Mutating a nanobody against a protein-tyrosine phosphatase

The target, a protein-tyrosine phosphatase from Pseudomonadota: MHTHPSDLLSLAAPAGGLILTPCPGSKELDTENALKQLKAAGASAVITLMPEAEMASNAVTDLPTLCAQNGLQWFHLPIEDDHAPAEDFAASWQAQRVAVHRLLDAGKRIAVHCKGGSGRTGLMAAQILVERGYTKEDALAAVKALRPKALSLAAHQDYLARLPVAA

The starting binder, a nanobody of 119 residues: EVQLQESGGGLVQAGGSLRLSCAASGRTSSIKFMGWFRQAPGKEREFVAEIYVSIGKPYYADSVKGRFTISRDNAKNTVYLQMNSLKPEDTAVYYCAADDSLPKRNYYWGQGTQVTVSS

Predicted complex (target, then binder):
């Protein structure tokens, strides 16, 4: 049995969650079958953190089409590998953050991926947790329990440290 | 090893109020969330309310918002559920719950206390 690896980060009740996963199509399954397995794991949406050029280099430029065909809402929130989120991420997040949090408020699960499913994926998960009222300490601990190498890059640590705490 | 003891259930008229208490003992320092679930006969156990212990932030099911208030006494490791404007639909066994894990939900459960709302 071929599987696309993923790990659920469960949020406070009502039940919603973030499914931390590597790029669909980057493991044993092709892109669409990986997306079908994420859907079967309860994903309602997919967040792709790979910039467009990186998507092209990894032959996953069809992610938006495949997500739509499989009943998954697609969010594109590009973060350059090994860098802190920049102004393109900030603009994309500003446009999409309300929709993301509404899905989580409704108890839905959202798959979050970069290439490897660890560094940028863990950072995005931590940001979502902090925006949902988790302390930075708890957000970091929850992410590292599933992705031990996440939030190890100084640029990512500095970015998390500068995030506003939700009121 | 977390042990939970509920109290405060009973019979109350529709429109009335009750206050439930739940005291936690054992390894309480690991608790991240404390709260309440309920189970009516023939139904699945459902979420009612919980508190994120680190900052005291409450969360509520839509069915109880505005009527129920959860609070916590940090010194006593005790949570309370103030239930106002009770309806017959609130009739259930109410279970205290504690959760000691953020990435996975790992609930410890109390024995439950019956709340019955008569019309």

Residues are numbered sequentially along each chain, without an antibody numbering scheme. All structures and binding effects here are computed, and none has been observed experimentally.

The site has two parts. Near the target's N-terminus, a strand ending at Ser10 leads into a loop containing Ala12, Ala13 and Pro14. Alongside, a loop from Arg132 to Thr135 leads into a helix bearing Asp138, Ala142 and Leu146. The nanobody meets this surface with its three binding loops, CDR1 to CDR3, and with framework residue Phe47. Each mutant is made from the incumbent, the best design so far, and compared with it.

1. What happens to affinity for the target when I55Y is introduced into the binder? Predicted affinity falls. Ile55, in CDR2, only grazes the target's Gly133 and Thr135, whereas tyrosine packs against both. The added contact does not explain the loss, but it shows that closer packing need not make a better design. The starting design remains the incumbent.

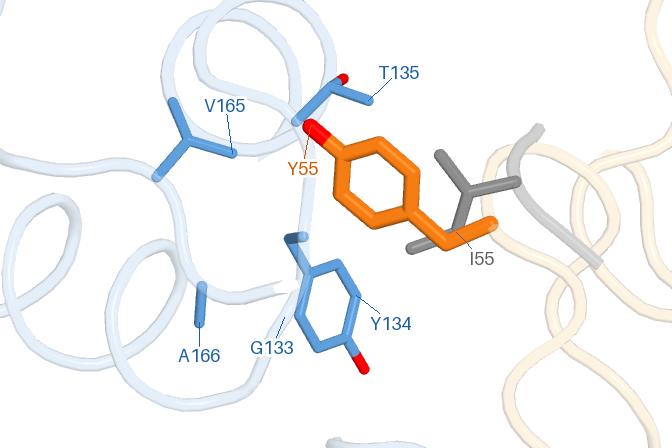
I55Y beside Gly133, Tyr134 and Thr135, with the old side chain gray, the new one orange and target residues blue. The close-ups each come from a single predicted structure, whose polar contacts are dashed; the discussion ignores those that don't recur across predictions.

2. Does the Y52K/L102N mutant bind more tightly than the incumbent? No; predicted binding is far weaker, and the mutant cannot be placed reliably on the target. Tyr52 in CDR2 and Leu102 in CDR3 both rest on the target's Tyr134 and Asp138. The tyrosine also hydrogen-bonds to Asp138 and the Thr135 backbone, while the leucine reaches Ala142. Two polar replacements probably strip this patch of its nonpolar cover, though their effects cannot be separated. Neither is kept.

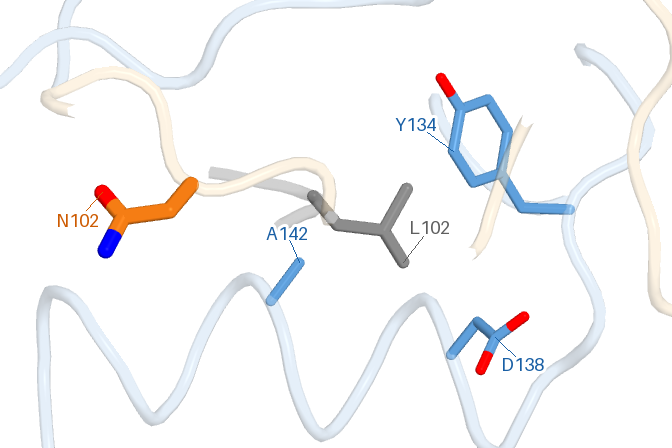
L102N laid onto the earlier design's pose, near target Tyr134, Asp138 and Ala142.

3. What happens to binding if we go with K57Q? It is predicted to weaken. Lys57, in CDR2, hydrogen-bonds to the backbone of target Arg132, while glutamine finds no lasting partner. The shorter, neutral side chain may be less able to reach and hold a backbone carbonyl. Lysine stays.

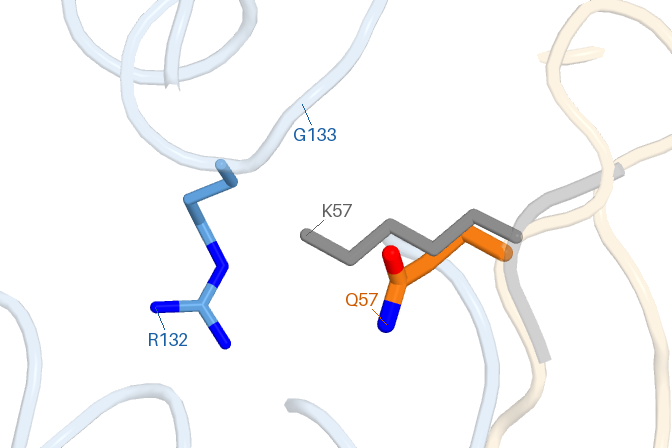
K57Q beside target Arg132 and Gly133.

4. Is binding gained or reduced with E50I/R105Y? Sharply reduced, in the prediction, with no dependable pose. In the incumbent, Glu50 of CDR2 hydrogen-bonds to the target's Ala13 backbone, and Arg105 of CDR3 bonds to the Leu11 backbone while lying against Ser10. Isoleucine has no polar group to offer, and tyrosine's rigid ring may misplace its hydroxyl. Either could be responsible, and both are dropped.

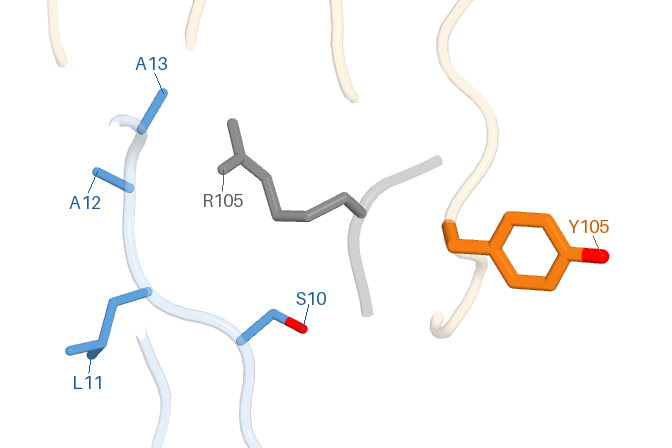
R105Y laid onto the earlier design's pose, along target Ser10 to Ala13.

5. Does P103I make the nanobody a weaker binder? No, it is predicted to be a stronger one. Pro103, in CDR3, makes a main-chain hydrogen bond with target Ser10 and packs against Ala142 and Leu146. Isoleucine keeps all of this and adds the target's Leu9 and Ala145. It seems to fill the hydrophobic hollow between strand and helix more completely. P103I becomes the incumbent.

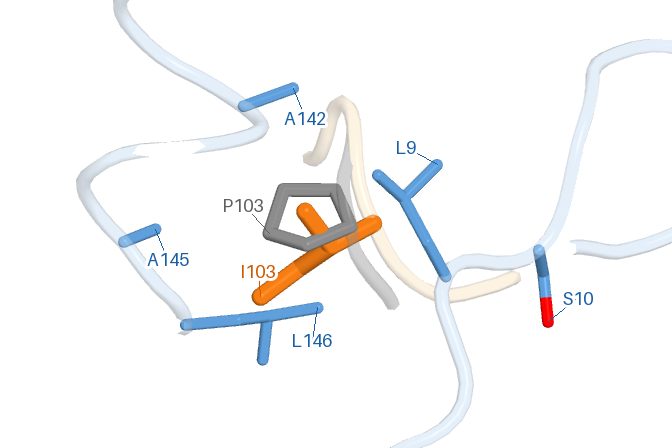
P103I among target Leu9, Ser10, Ala142, Ala145 and Leu146.

6. What happens to affinity when S54G/Y59E is introduced? Computed affinity falls steeply, and the binding pose becomes uncertain. Both positions lie in CDR2, where Ser54 hydrogen-bonds to target Asp138 and Tyr59 now only brushes Ala13 and Arg132. Glycine removes the bonding hydroxyl and may loosen the loop, while glutamate puts a charge in place of a ring. The blame cannot be divided, and the pair is discarded.

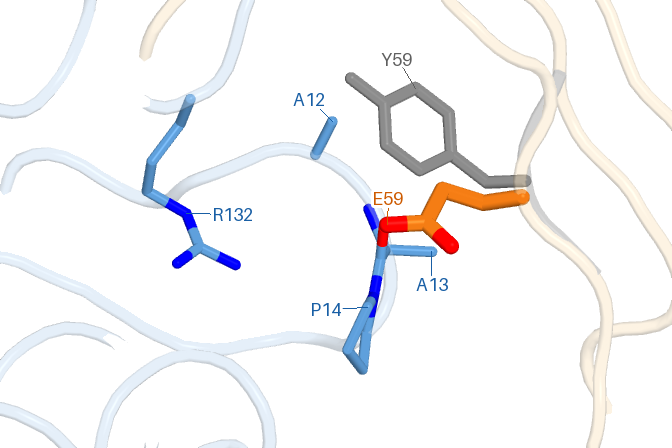
Y59E laid onto the earlier design's pose, near target Ala12, Ala13, Pro14 and Arg132.

7. Does Y59S/I103L bind the target more tightly than the incumbent? No; modelled binding is weaker. Ser59 retains only a light touch on target Ala13. Leu103 still meets Leu9 and Leu146 but loses Ala142, Ala145 and the main-chain bond to Ser10, although the binder's Lys104 gains contact with Ala12. Leucine branches farther from the backbone than isoleucine and may fit the hollow less well, but Y59S could contribute too. The incumbent stands.

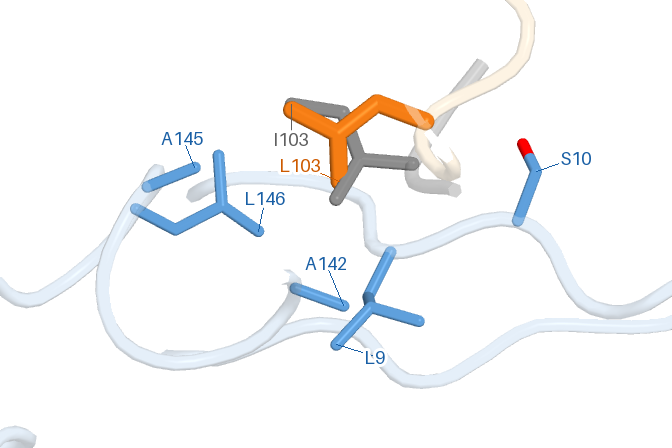
I103L among target Leu9, Ser10, Ala142, Ala145 and Leu146.

8. What happens to binding if we go with Y52R? It is expected to get much weaker, and no trustworthy pose emerges. Arginine might seem a natural partner for the target's Asp138. Tyr52, however, combines hydrogen bonding with a flat ring packed against Tyr134 and Asp138, and a flexible, charged chain apparently cannot do both jobs. Tyrosine is retained.

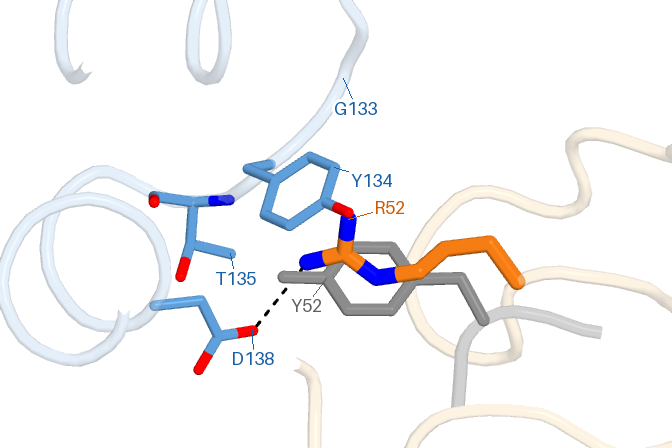
Y52R near target Gly133, Tyr134, Thr135 and Asp138.

9. Is binding gained or reduced with Y52E? Greatly reduced, according to the prediction, again without a reliable pose. Glutamate gives up the ring and would bring a negative charge close to target Asp138. Since either charge fares badly here, the likelier common cause is the loss of tyrosine's shape and hydroxyl. The incumbent is unchanged.

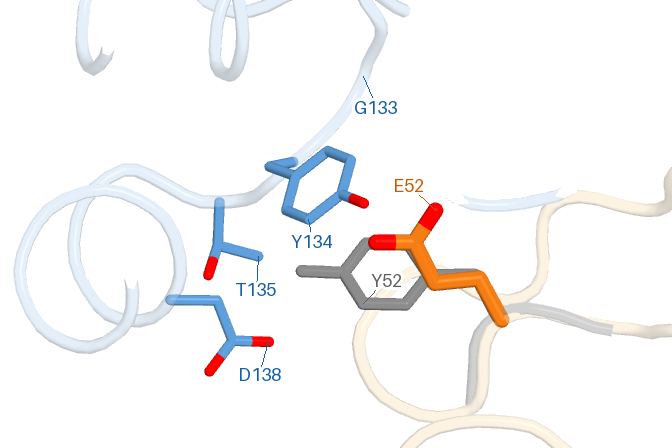
Y52E laid onto the earlier design's pose, near target Tyr134, Thr135 and Asp138.

10. Does I55P/I103T make the nanobody a weaker binder? Yes, it is predicted to be weaker. Pro55 skims target Gly133 and Thr135 much as isoleucine does. The smaller, polar Thr103 keeps the Ser10 bond and Ala142 but loses Leu9, Ala145 and Leu146. In CDR2, Ser54 loses its bond to Asp138, while Tyr52 and Lys57 gain contact with Gly133 and Lys57 bonds to the Ala167 backbone. An underfilled hollow is a plausible cause, though proline may also disturb CDR2. Neither mutation is kept.

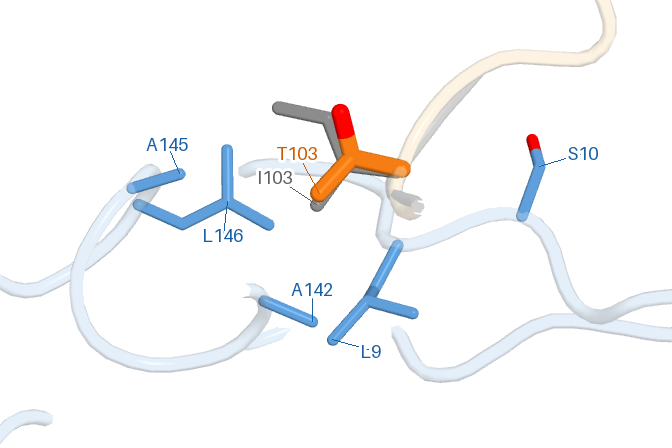
I103T among target Leu9, Ser10, Ala142, Ala145 and Leu146.

11. What happens to affinity when F33Y/L102V is introduced? Predicted affinity falls. Phe33, in CDR1, packs against target Ala12 and Tyr134; tyrosine keeps the first contact and replaces the second with a hydrogen bond. Val102 touches the same target residues as leucine: Tyr134, Asp138 and Ala142. Nonpolar cover around Tyr134 may be thinner, but the contacts do not settle which mutation costs more. Both are set aside.

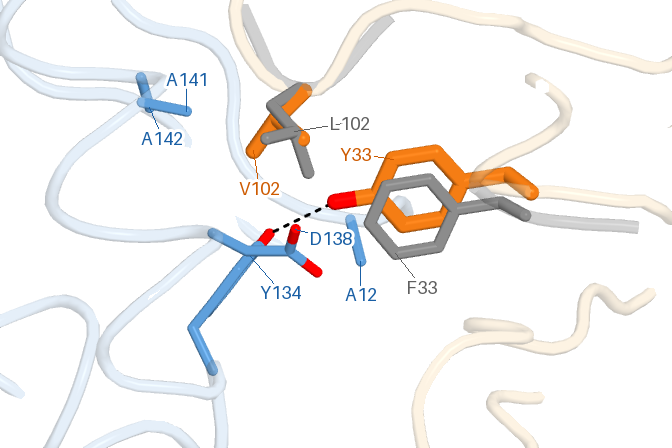
L102V and F33Y around target Ala12, Tyr134, Asp138 and Ala142.

12. Does the K57N/L102K mutant bind more tightly than the incumbent? No; computed binding is far weaker, and its placement is uncertain. In this incumbent Lys57 only grazes target Arg132 and Gly133, and asparagine has even less reach. Lys102 would put a charge where leucine covers Tyr134, Asp138 and Ala142. As with mutant 2, this suggests that position 102 should be nonpolar, though neither mutant tests it alone. The incumbent stays.

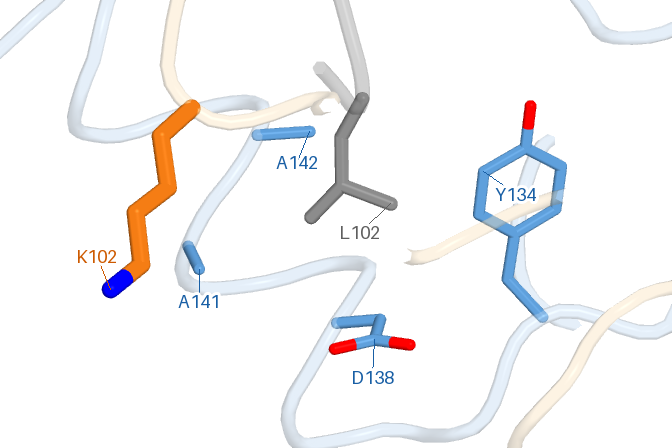
L102K laid onto the earlier design's pose, near target Tyr134, Asp138, Ala141 and Ala142.

13. What happens to binding if we go with S54R/K57R? It is predicted to improve. Where Ser54 makes a hydrogen bond to target Asp138, Arg54 forms salt bridges with both Glu137 and Asp138 and lies against Thr135. Arg57 turns lysine's glancing contact into packing on Gly133 and hydrogen bonds to the backbone of Gly133, Ala166 and Ala167. The binder's Tyr52 also gains another bond to Thr135. Arginine's reach and multiple donor groups appear to suit these acids and carbonyls. The pair shares the credit and is carried forward.

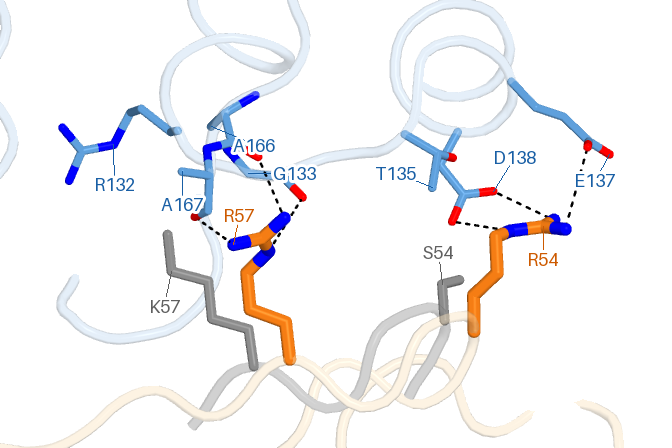
S54R and K57R with target Gly133, Thr135, Glu137, Asp138, Ala166 and Ala167.

14. Is binding gained or reduced with I55F/R57E? Heavily reduced in the model, with no convincing pose. Glutamate cannot donate the hydrogen bonds that Arg57 makes to the target's backbone at Gly133, Ala166 and Ala167. Phenylalanine replaces a lightly touching isoleucine with a ring, as tyrosine did in mutant 1, so both mutations may hurt. Neither is adopted.

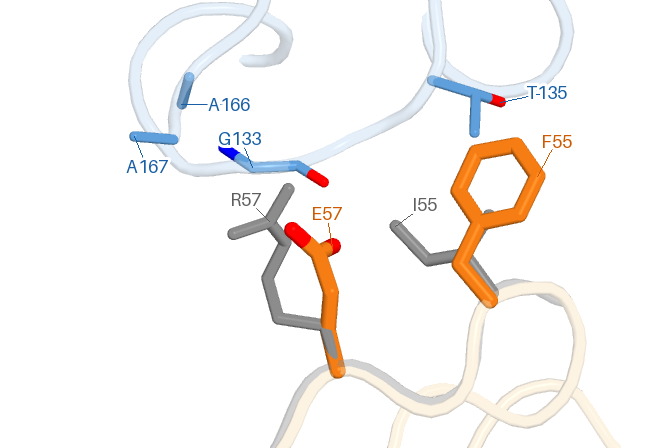
R57E and I55F laid onto the earlier design's pose, near target Gly133, Thr135, Ala166 and Ala167.

15. Does I55R/D99N make the nanobody a weaker binder? No, a stronger one, by prediction. Unlike the loosely placed isoleucine, Arg55 hydrogen-bonds to the target's backbone at Gly133 and Ala166 and packs against Thr135. The binder's Arg57 trades its Ala166 bond for one to the Arg132 backbone. Position 99, in CDR3, has no persistent target contact before or after. The contacts point to Arg55, but an indirect effect of D99N cannot be excluded. Both join the incumbent.

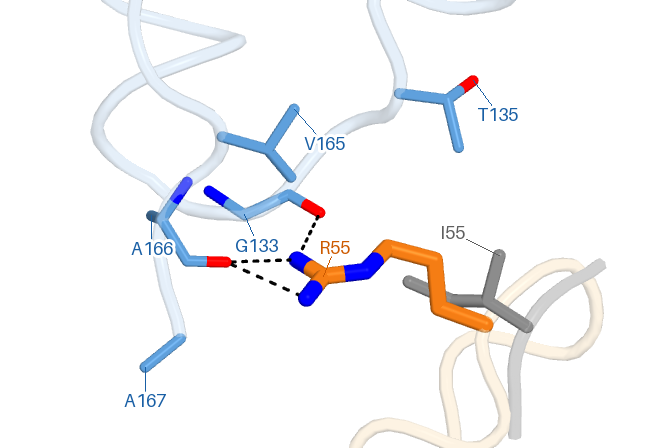
I55R beside target Gly133, Thr135, Ala166 and Ala167.

16. What happens to affinity when R105Q is introduced? Predicted affinity holds about steady. Arg105 now bonds to the target's backbone at Leu11 and Ala15 and rests on Ala13. Glutamine keeps only the Leu11 bond, and the binder's Leu102 loses contact with Ala142. These contacts, and the positive charge, seem to matter little. With no clear gain, arginine stays.

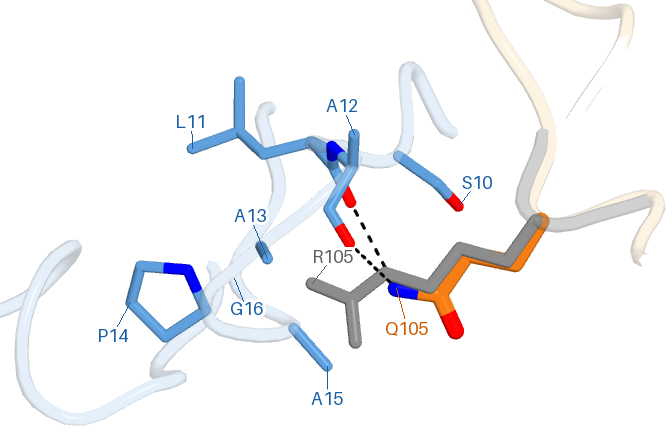
R105Q along target Ser10 to Gly16.

The best design overall is mutant 15, which carries S54R/I55R/K57R/D99N/P103I. It has a confidently modelled interface and is predicted to bind far better than the starting nanobody.

Its sequence: EVQLQESGGGLVQAGGSLRLSCAASGRTSSIKFMGWFRQAPGKEREFVAEIYVRRGRPYYADSVKGRFTISRDNAKNTVYLQMNSLKPEDTAVYYCAANDSLIKRNYYWGQGTQVTVSS

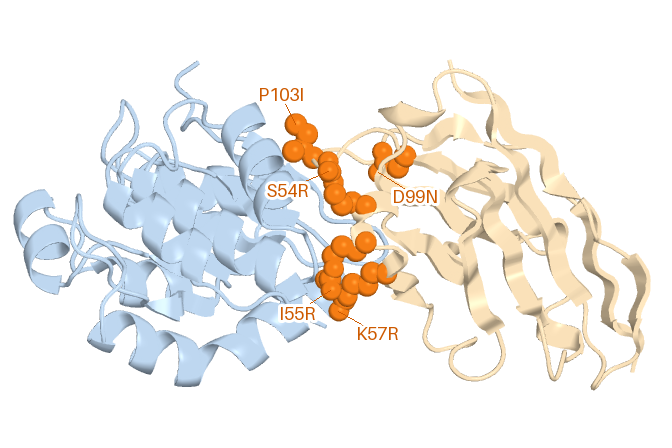
The final complex, with the target pale blue, the binder pale orange and the side chains that differ from the start shown as orange spheres.

The predictions favor a binder with a well-fitted nonpolar center. Tyr52 packs on the target's Tyr134 and hydrogen-bonds to Thr135 and Asp138, with Phe33 and Leu102 also covering Tyr134. Ile103 fills the hollow formed by target Leu9, Ala142 and Leu146 while keeping its main-chain bond to Ser10.

Around that center, they favor long, positively charged hydrogen-bond donors: Arg54 for the target's Glu137 and Asp138, and Arg55 and Arg57 for the backbone at Arg132, Gly133, Ala166 and Ala167. Along the target's N-terminal loop, the binder's Phe47 packs on Ala13 and Pro14, Glu50 bonds to the Ala13 backbone, and either arginine or glutamine at 105 serves the Leu11 backbone.

The predictions argue most directly against a charged residue at binder position 52, tyrosine at 55 and glutamine at 57. Less certainly, because these were tried only in pairs, they disfavor polar or smaller residues at 102, leucine or threonine at 103, and asparagine or glutamate at 57.